Student: A phenylalanine sits on a helix in the middle of this site, with a methionine and a tyrosine nearby. What does a binder need to cover it?

The target is a DUF47 family protein from Ignisphaera aggregans: MSLVSLLETTVHRHARHVRRYRQLEIESLDEHAIDVVKKYVGKLRKLTVEMNSILNSISEDAVRSMDQDSLSRLDMLTFYIHEVALNEEEEVLRTLLSLQNRLGIEIVSYKDFEYVKMAKDLAKRINTLTQLLLK

The starting design is a 76-residue helical minibinder: DEEEYFEIFKKLYKALYLLRQEAKNPKLRKKVSKIMKELKRNFKKSREKGRKSKNDDTILERFKEAAKRLYAEVNR

Modelled complex:
């Protein structure tokens, strides 16, 4: 499976997982609900870290060697990542940070925001290159 | 509101991207890709100016309708 295909799969799982935020039912927070939110964040973190790993594996030389179909796929994917997917994740993390501060519990960490920023920067750099290389 | 415009654009691009990933018909995938290219172009132009253009609302409605039709094709 190519790195582009791996990234596409990870991004699809990430998007579905971010959407599950609406199912957390934050207004009815009991001990079970807090555990569900922590598990949600744990899974979200794993997907973002995986995304970072795949993005780091896509070298500039590899991108320059891609055919136009692969470049088009990567261009659409990396634009989606940095403009849509990770901005949505950041919004979720900020809302959970606000909840964390209100309740005095640990749900998200500074590292979670760092992972998002790193992935956004990597995806943006690749997207700038794909835009230049597409005809 | 310019922030609302950019948020609507991002939701539309998300919907189209995910639709493209699920679509197995090559013709449908090409149609979706073409619309996504046009959306990305319009978004970057508006973002670089820092403002919504005069026709951006009309453009978004066109793309919303195109996305609805394409989504119906995938789910048939």
């Amino acid at each position: 499976m190519s790195l582009v295909s791996l990234l596409e799969t990870t991004v699809h799982r990430h998007a579905r997982h971010v959407r599950r935020y609406r199912q957390l039912e934050i207004e009815s927070l009991d001990e079970h609900a807090i555990d569900v939110v922590k598990k949600y964040v744990g899974k979200l973190r794993k997907l973002t870290v995986e995304m970072n790993s795949i993005l780091n594996s896509i070298s500039e030389d590899a991108v320059r060697s891609m055919d136009q179909d692969s470049l088009s796929r990567l261009d659409m994917l990396t634009f989606y990542i940095h403009e849509v997917a990770l901005n949505e994740e950041e919004e979720v993390l900020r809302t959970l940070l606000s909840l964390q501060n209100r309740l005095g519990i640990e749900i998200v960490s500074y590292k979670d925001f760092e992972y998002v920023k790193m992935a956004k920067d990597l995806a943006k750099r690749i997207n700038t290159l794909t835009q230049l290389l597409l005809k | 509101d310019e922030e609302e415009y950019f948020e609507i654009f991002k939701k539309l691009y998300k919907a189209l991207y995910l639709l493209r990933q699920e679509a197995k018909n090559p013709k449908l995938r090409k149609k979706v890709s073409k619309i996504m290219k046009e959306l990305k172009r319009n978004f970057k132009k508006s973002r670089e100016k820092g403002r919504k253009s005069k026709n951006d609302d009309t453009i978004l409605e066109r793309f919303k309708e195109a996305a609805k039709r394409l989504y119906a094709e995938v789910n048939r």

Tutor: That is target F79, flanked by M76 and Y80, and the binder faces it with its first two helices. All the structures and binding effects we discuss are computed predictions, not laboratory measurements. Each trial is compared with the best design so far, the parent.

Student: The first trial makes R20Y and Q21F in helix 1. Binder R20 lies against target M76, and Q21 grazes target E8. What happens?

Tutor: Predicted affinity is higher, and both substitutions are kept. Y20 stays on M76, while F21 rests against target E8 and H12. The rings probably bury more surface, though neither can be credited alone.

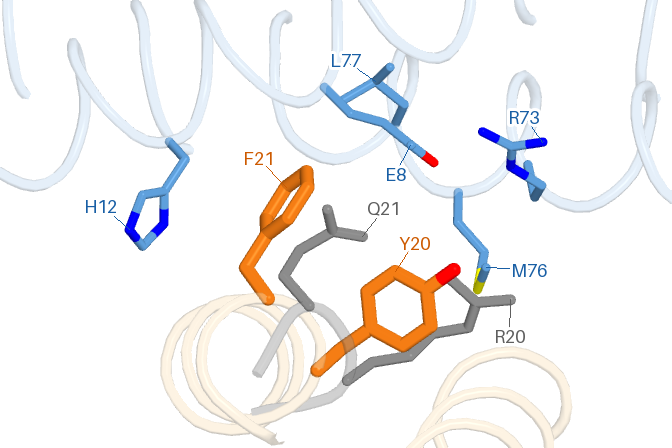
R20Y and Q21F near target E8, H12 and M76, with old side chains gray, new ones orange and target residues blue. Each close-up shows one of several predicted models, with close polar atoms joined by dashes; a bond that most other predictions lack is treated as absent in the text.

Student: What about Y17R, Y20L, S33K and R47D? Y17 covers target M76, L77 and Y80, binder Y20 and S33 also touch M76, and R47 skims target E83.

Tutor: They are expected to reduce affinity greatly, and no reliable binding arrangement emerges. Two new positive charges around the hydrophobic M76 patch may be responsible.

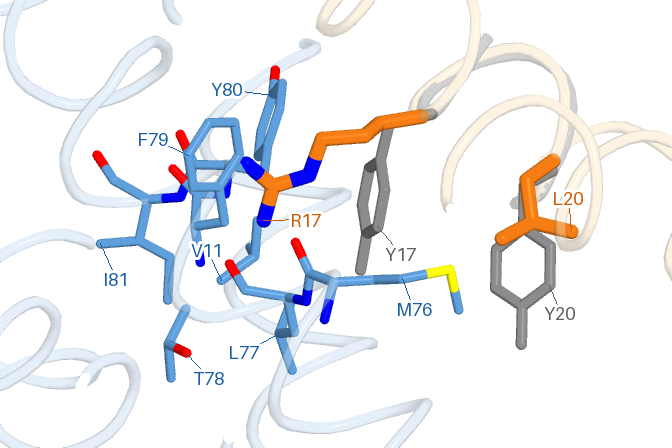
Y17R and Y20L overlaid on the parent's pose, near target M76, L77 and Y80.

Student: And F9I, L18Q, K40S and R47E? Binder F9 and K40 touch target F79, and K40 also meets target Q131 and forms a salt bridge with D75. L18 and R47 brush target R19 and E83, respectively.

Tutor: The set is predicted to be neutral, so the parent stays. I9 loses contact, S40 keeps only F79, and E47 faces the like-charged E83. Gains elsewhere may compensate: binder K10 pairs with E83, and binder K37 reaches target L134 and K135.

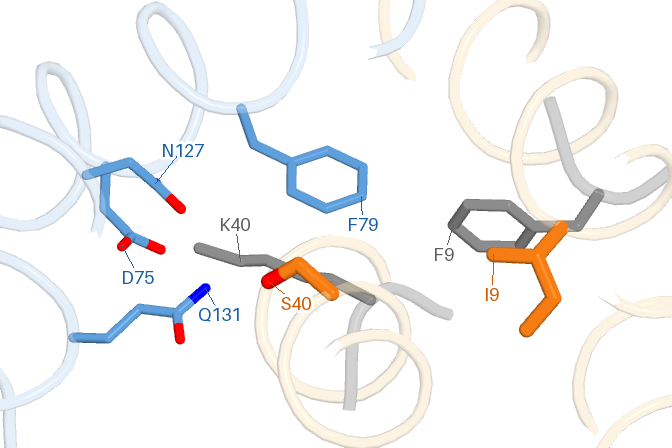
K40S and F9I with target D75, F79, N127 and Q131.

Student: Next come Y13L and M36W. Y13 lies against target F79 and Y80 and hydrogen-bonds to the backbone of target M76, a residue binder M36 also touches.

Tutor: Predicted affinity is far lower, and the binder cannot be placed with confidence. Losing the tyrosine's contacts or crowding in a tryptophan could each explain it.

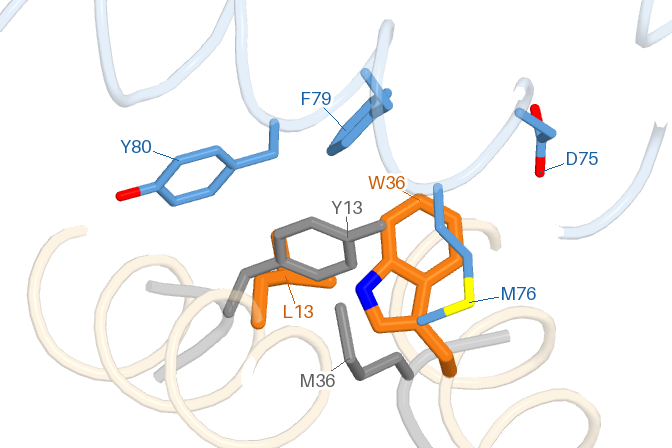
Y13L and M36W beside target M76, F79 and Y80.

Student: What does K10R do alone? The lysine only skirts target E83, V84 and N87.

Tutor: It is expected to enhance affinity and joins the parent. R10 settles against E83 in a salt bridge, probably because arginine's longer reach and broad charged tip suit that carboxylate.

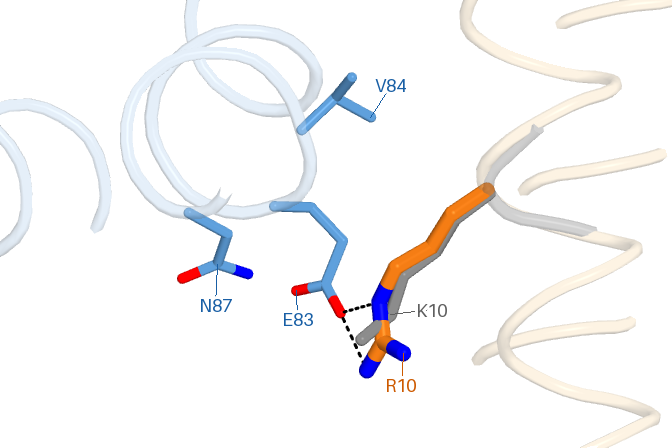
K10R with target E83, V84 and N87.

Student: And the same exchange a turn along, K14R? K14 touches target Y80, V84 and E88, forming a salt bridge with the glutamate.

Tutor: This one is expected to hurt, so lysine stays. R14 keeps the bridge and Y80 but no longer nestles against V84 and E88. The slimmer lysine seems to fit that space better.

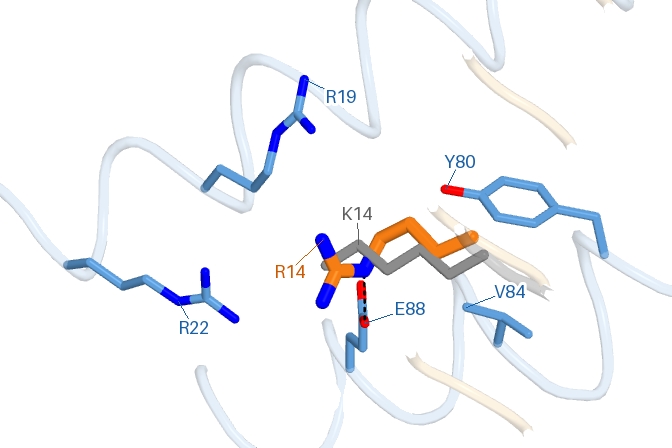
K14R with target Y80, V84 and E88.

Student: How about Y13H with E61S? Y13 still engages target M76, F79 and Y80, while E61, in helix 3, has no lasting target contact.

Tutor: The pair is predicted to be strongly deleterious, leaving no dependable pose. Y13H is the likelier cause, since polar histidine may suit this hydrophobic patch poorly, but E61S could affect the binder's fold.

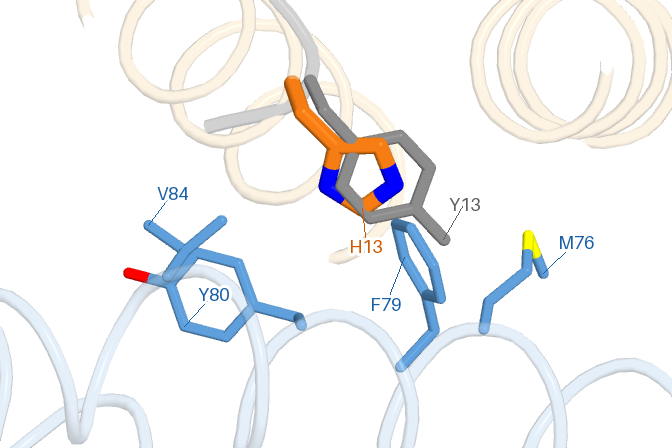
Y13H among target M76, F79, Y80 and V84.

Student: Suppose Y13H comes with Y17V, I35V and K40R. Y13 sits as before, Y17 touches target L77 and Y80, and I35 has no steady partner. K40 meets target D75, F79, N127 and Q131.

Tutor: Predicted affinity is again much lower, with the placement uncertain. The shared Y13H draws more suspicion, although it is still not isolated.

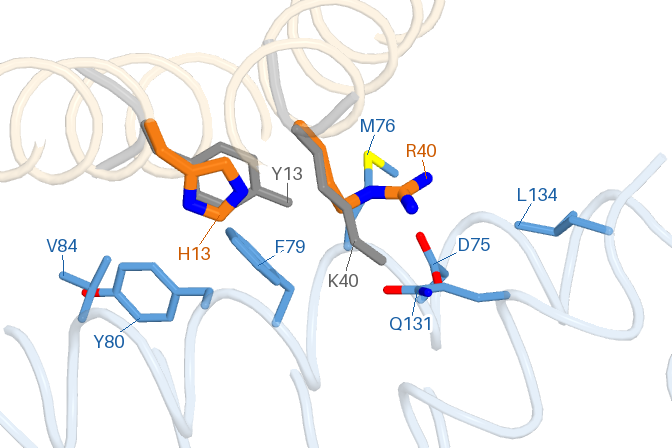
K40R and Y13H overlaid on the parent's pose, near target D75, M76, F79 and Y80.

Student: What of F9M and S33I? F9 leans on target F79, and S33, in helix 2, on target M76.

Tutor: They are predicted to be neutral and are not kept. M9 loses F79, while I33 still touches M76. That hints that the ring at position 9 is dispensable.

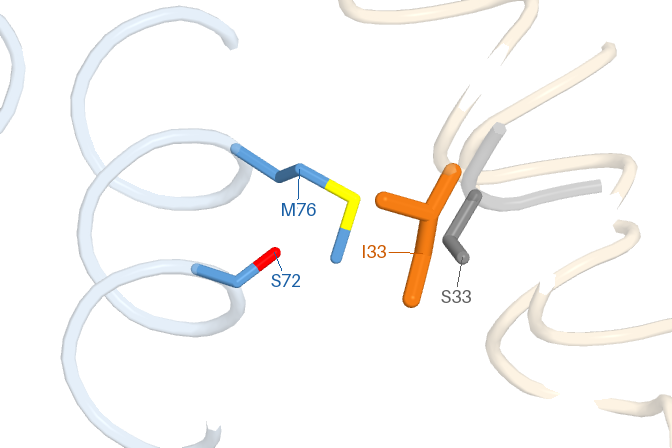
S33I beside target S72 and M76.

Student: Then K14A and Y17V? K14 has its bridge to target E88 and contacts with Y80 and V84, and Y17 lies on target L77 and Y80.

Tutor: They are expected to reduce affinity. A14 loses the bridge, V17 keeps only Y80, and binder Y13 and K40 each lose a hydrogen bond. Binder L18 and F21 gain contacts, apparently too little to offset shortening two side chains.

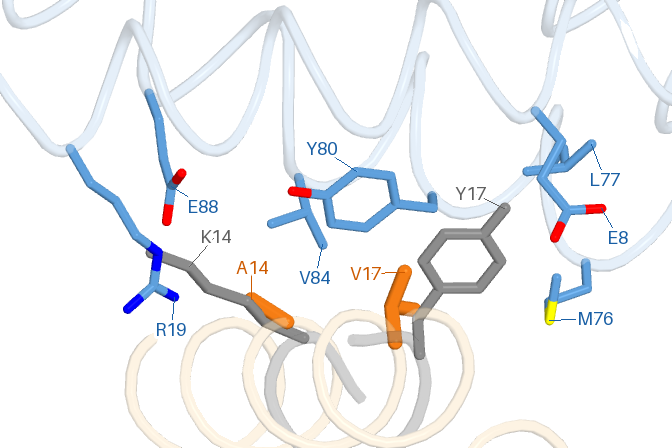
K14A and Y17V with target L77, Y80, V84 and E88.

Student: How do F21M and S33L fare? F21 rests on target E8 and H12, and S33 on target M76.

Tutor: They are expected to help, and both carry forward. M21 keeps the same partners, while L33 spans target S72 and M76. Binder Y17 gains target V11 and a hydrogen bond to the E8 backbone, and Y13 trades its M76 bond for contact with target V84. Leucine may fill space that serine leaves empty, though the two effects are not separated.

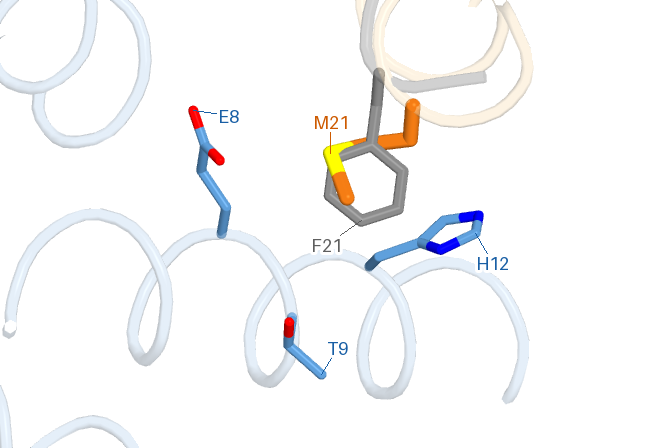
F21M near target E8, T9 and H12.

Student: Now Y17N and Y20W. Y17 touches target V11, H12, M76, L77 and Y80 and bonds to the backbone at E8 and H12. Y20 hydrogen-bonds to target E8 and covers M76.

Tutor: Predicted affinity is lower. The binder shifts, putting N17 against target M76, F79 and Y80, and W20 against target R73, M76 and L77. Neither reaches E8, and binder R10 loses its hydrogen bond to the target E83 backbone. The new contacts seem not to repay those lost.

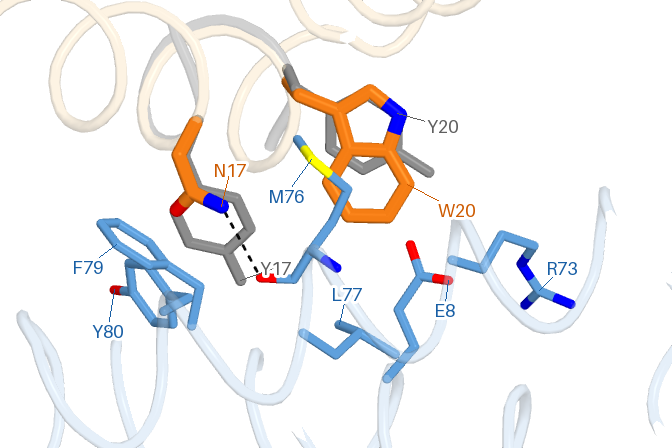
Y17N and Y20W with the parent overlaid on the new pose, near target E8, R73, M76 and Y80.

Student: What about K27E, K40R, F43V and K44Y, all in helix 2? K27 has no stable target contact. K40 engages target D75, F79, N127 and Q131, F43 lies on target F79 and E83, and K44 hydrogen-bonds to Q131.

Tutor: Together they are expected to hurt badly. R40 keeps the D75 bridge and Y44 meets F79 and Q131, but E27 and V43 make no steady contact, and binder Y17 loses its bonds to the target backbone. Removing the F43 ring from F79 is a plausible cause.

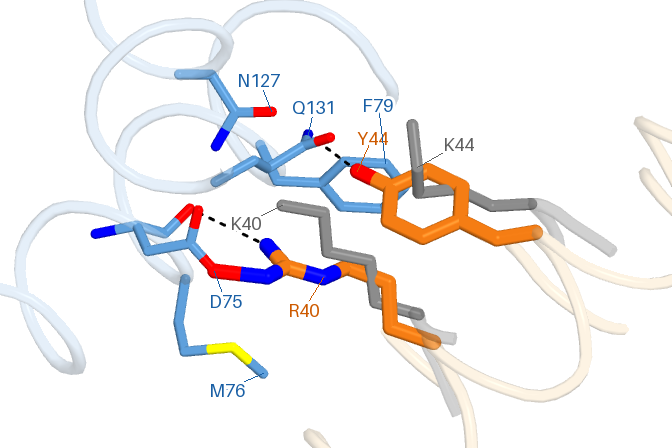
K40R and K44Y with target D75, M76, F79 and Q131.

Student: And if K40R and K44Y replace those same lysines alongside Y17V and M21F? Y17 has its broad contacts from target E8 to Y80, and M21 touches target E8 and H12.

Tutor: That combination is predicted to be beneficial and becomes the parent. R40 bridges to target D75, Y44 hydrogen-bonds to target N127, and both press on F79. V17 touches target M76 and Y80, and F21 covers V11 and H12. Enclosing F79 may be what helps, and the previous loss now points toward F43V or K27E.

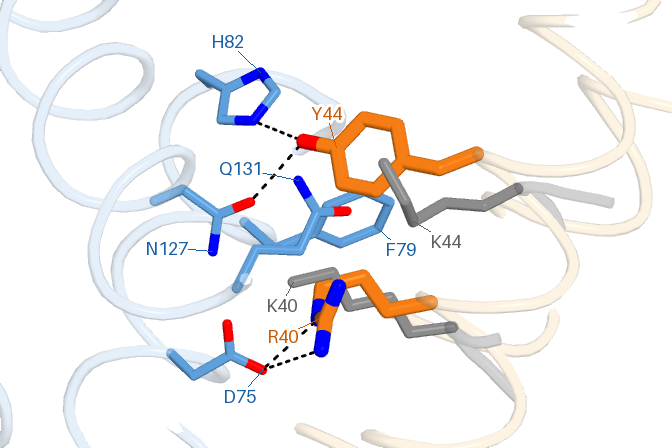
K40R and K44Y with target D75, F79, H82, N127 and Q131.

Student: What does F21V do alone, replacing the ring on target V11 and H12?

Tutor: It is expected to reduce affinity sharply. V21 touches target E8 and H12 but not V11, binder Y20 loses its bond to E8, and binder R29 nears the like-charged target R73. Valine probably lacks the reach of phenylalanine or methionine, especially with a small residue at binder position 17.

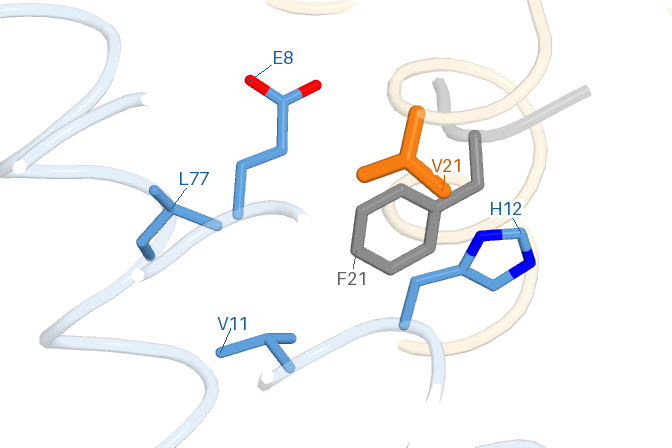
F21V near target E8, V11, H12 and L77.

Student: And Y13V with R62Y? In this parent, Y13 bonds to the target M76 backbone and lies on F79 and Y80. R62, in helix 3, has no regular target partner.

Tutor: Predicted affinity is higher, and both are kept. V13 fits against target F79, Y80 and V84. Binder F21 gains target L77 and binder M36 gains F79, although Y44 loses its bond to target N127. So the tyrosine is not essential here, and a compact hydrophobic residue may let the helices settle better. Y62 stays off the interface, but an indirect contribution is possible.

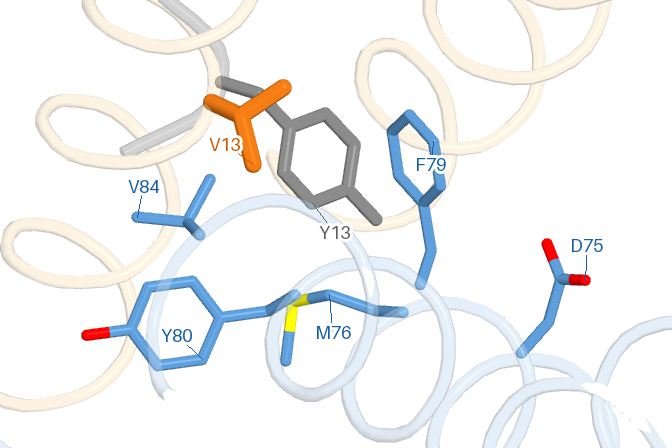
Y13V among target M76, F79, Y80 and V84.

Student: How about L18D and M36A? L18 just brushes target R19, while M36 lies across target M76 and F79.

Tutor: They are predicted to be deleterious. D18 forms a salt bridge with R19, but A36 loses F79 and hardly reaches M76, and binder V13 loses target Y80. A charge pair at the rim probably cannot replace hydrophobic packing at the center.

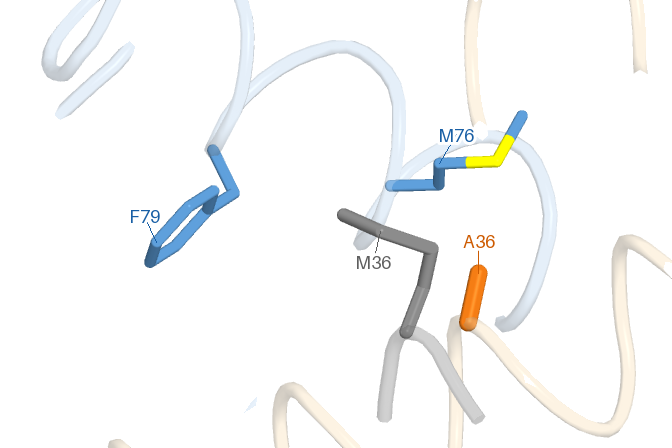
M36A beside target M76 and F79.

Student: Which design comes out best overall?

Tutor: The one that gains Y13V and R62Y. It carries K10R, Y13V, Y17V, R20Y, Q21F, S33L, K40R, K44Y and R62Y. Its predicted affinity is far higher than the starting design's, and its interface is confidently modelled.

Its sequence is: DEEEYFEIFRKLVKALVLLYFEAKNPKLRKKVLKIMKELRRNFYKSREKGRKSKNDDTILEYFKEAAKRLYAEVNR

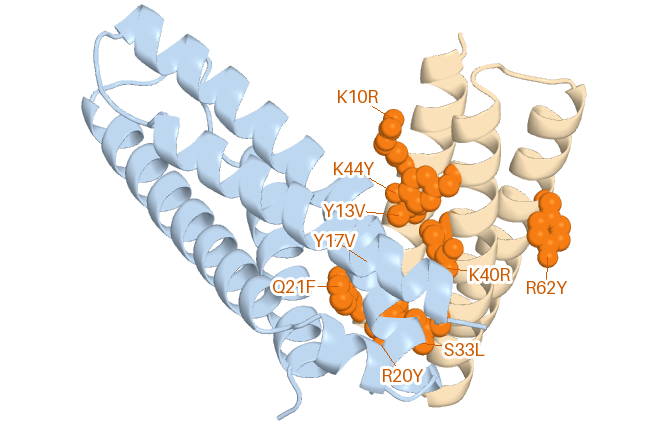
The whole final complex, with the target pale blue, the binder pale orange and side chains that differ from the start as orange spheres.

Student: So what does this target want from a binder?

Tutor: The predictions favor a hydrophobic center over target M76, F79 and Y80, built from binder V13, V17, L33 and M36, with the rings of F43 and Y44 also on F79. Tyrosine or valine can serve at 13 and 17, depending on the neighbors. Toward target E8, V11 and H12, they favor tyrosine at 20 and a large hydrophobic side chain at 21. Around the rim, binder R10, K14 and R40 pair with target E83, E88 and D75, respectively.

They disfavor valine at 21 and arginine at 14, each seen alone. Less certainly, because the substitutions come in groups, they argue against polar replacements at 13 or 17, leucine at 13 combined with tryptophan at 36, and shrinking binder K14, M36 or F43.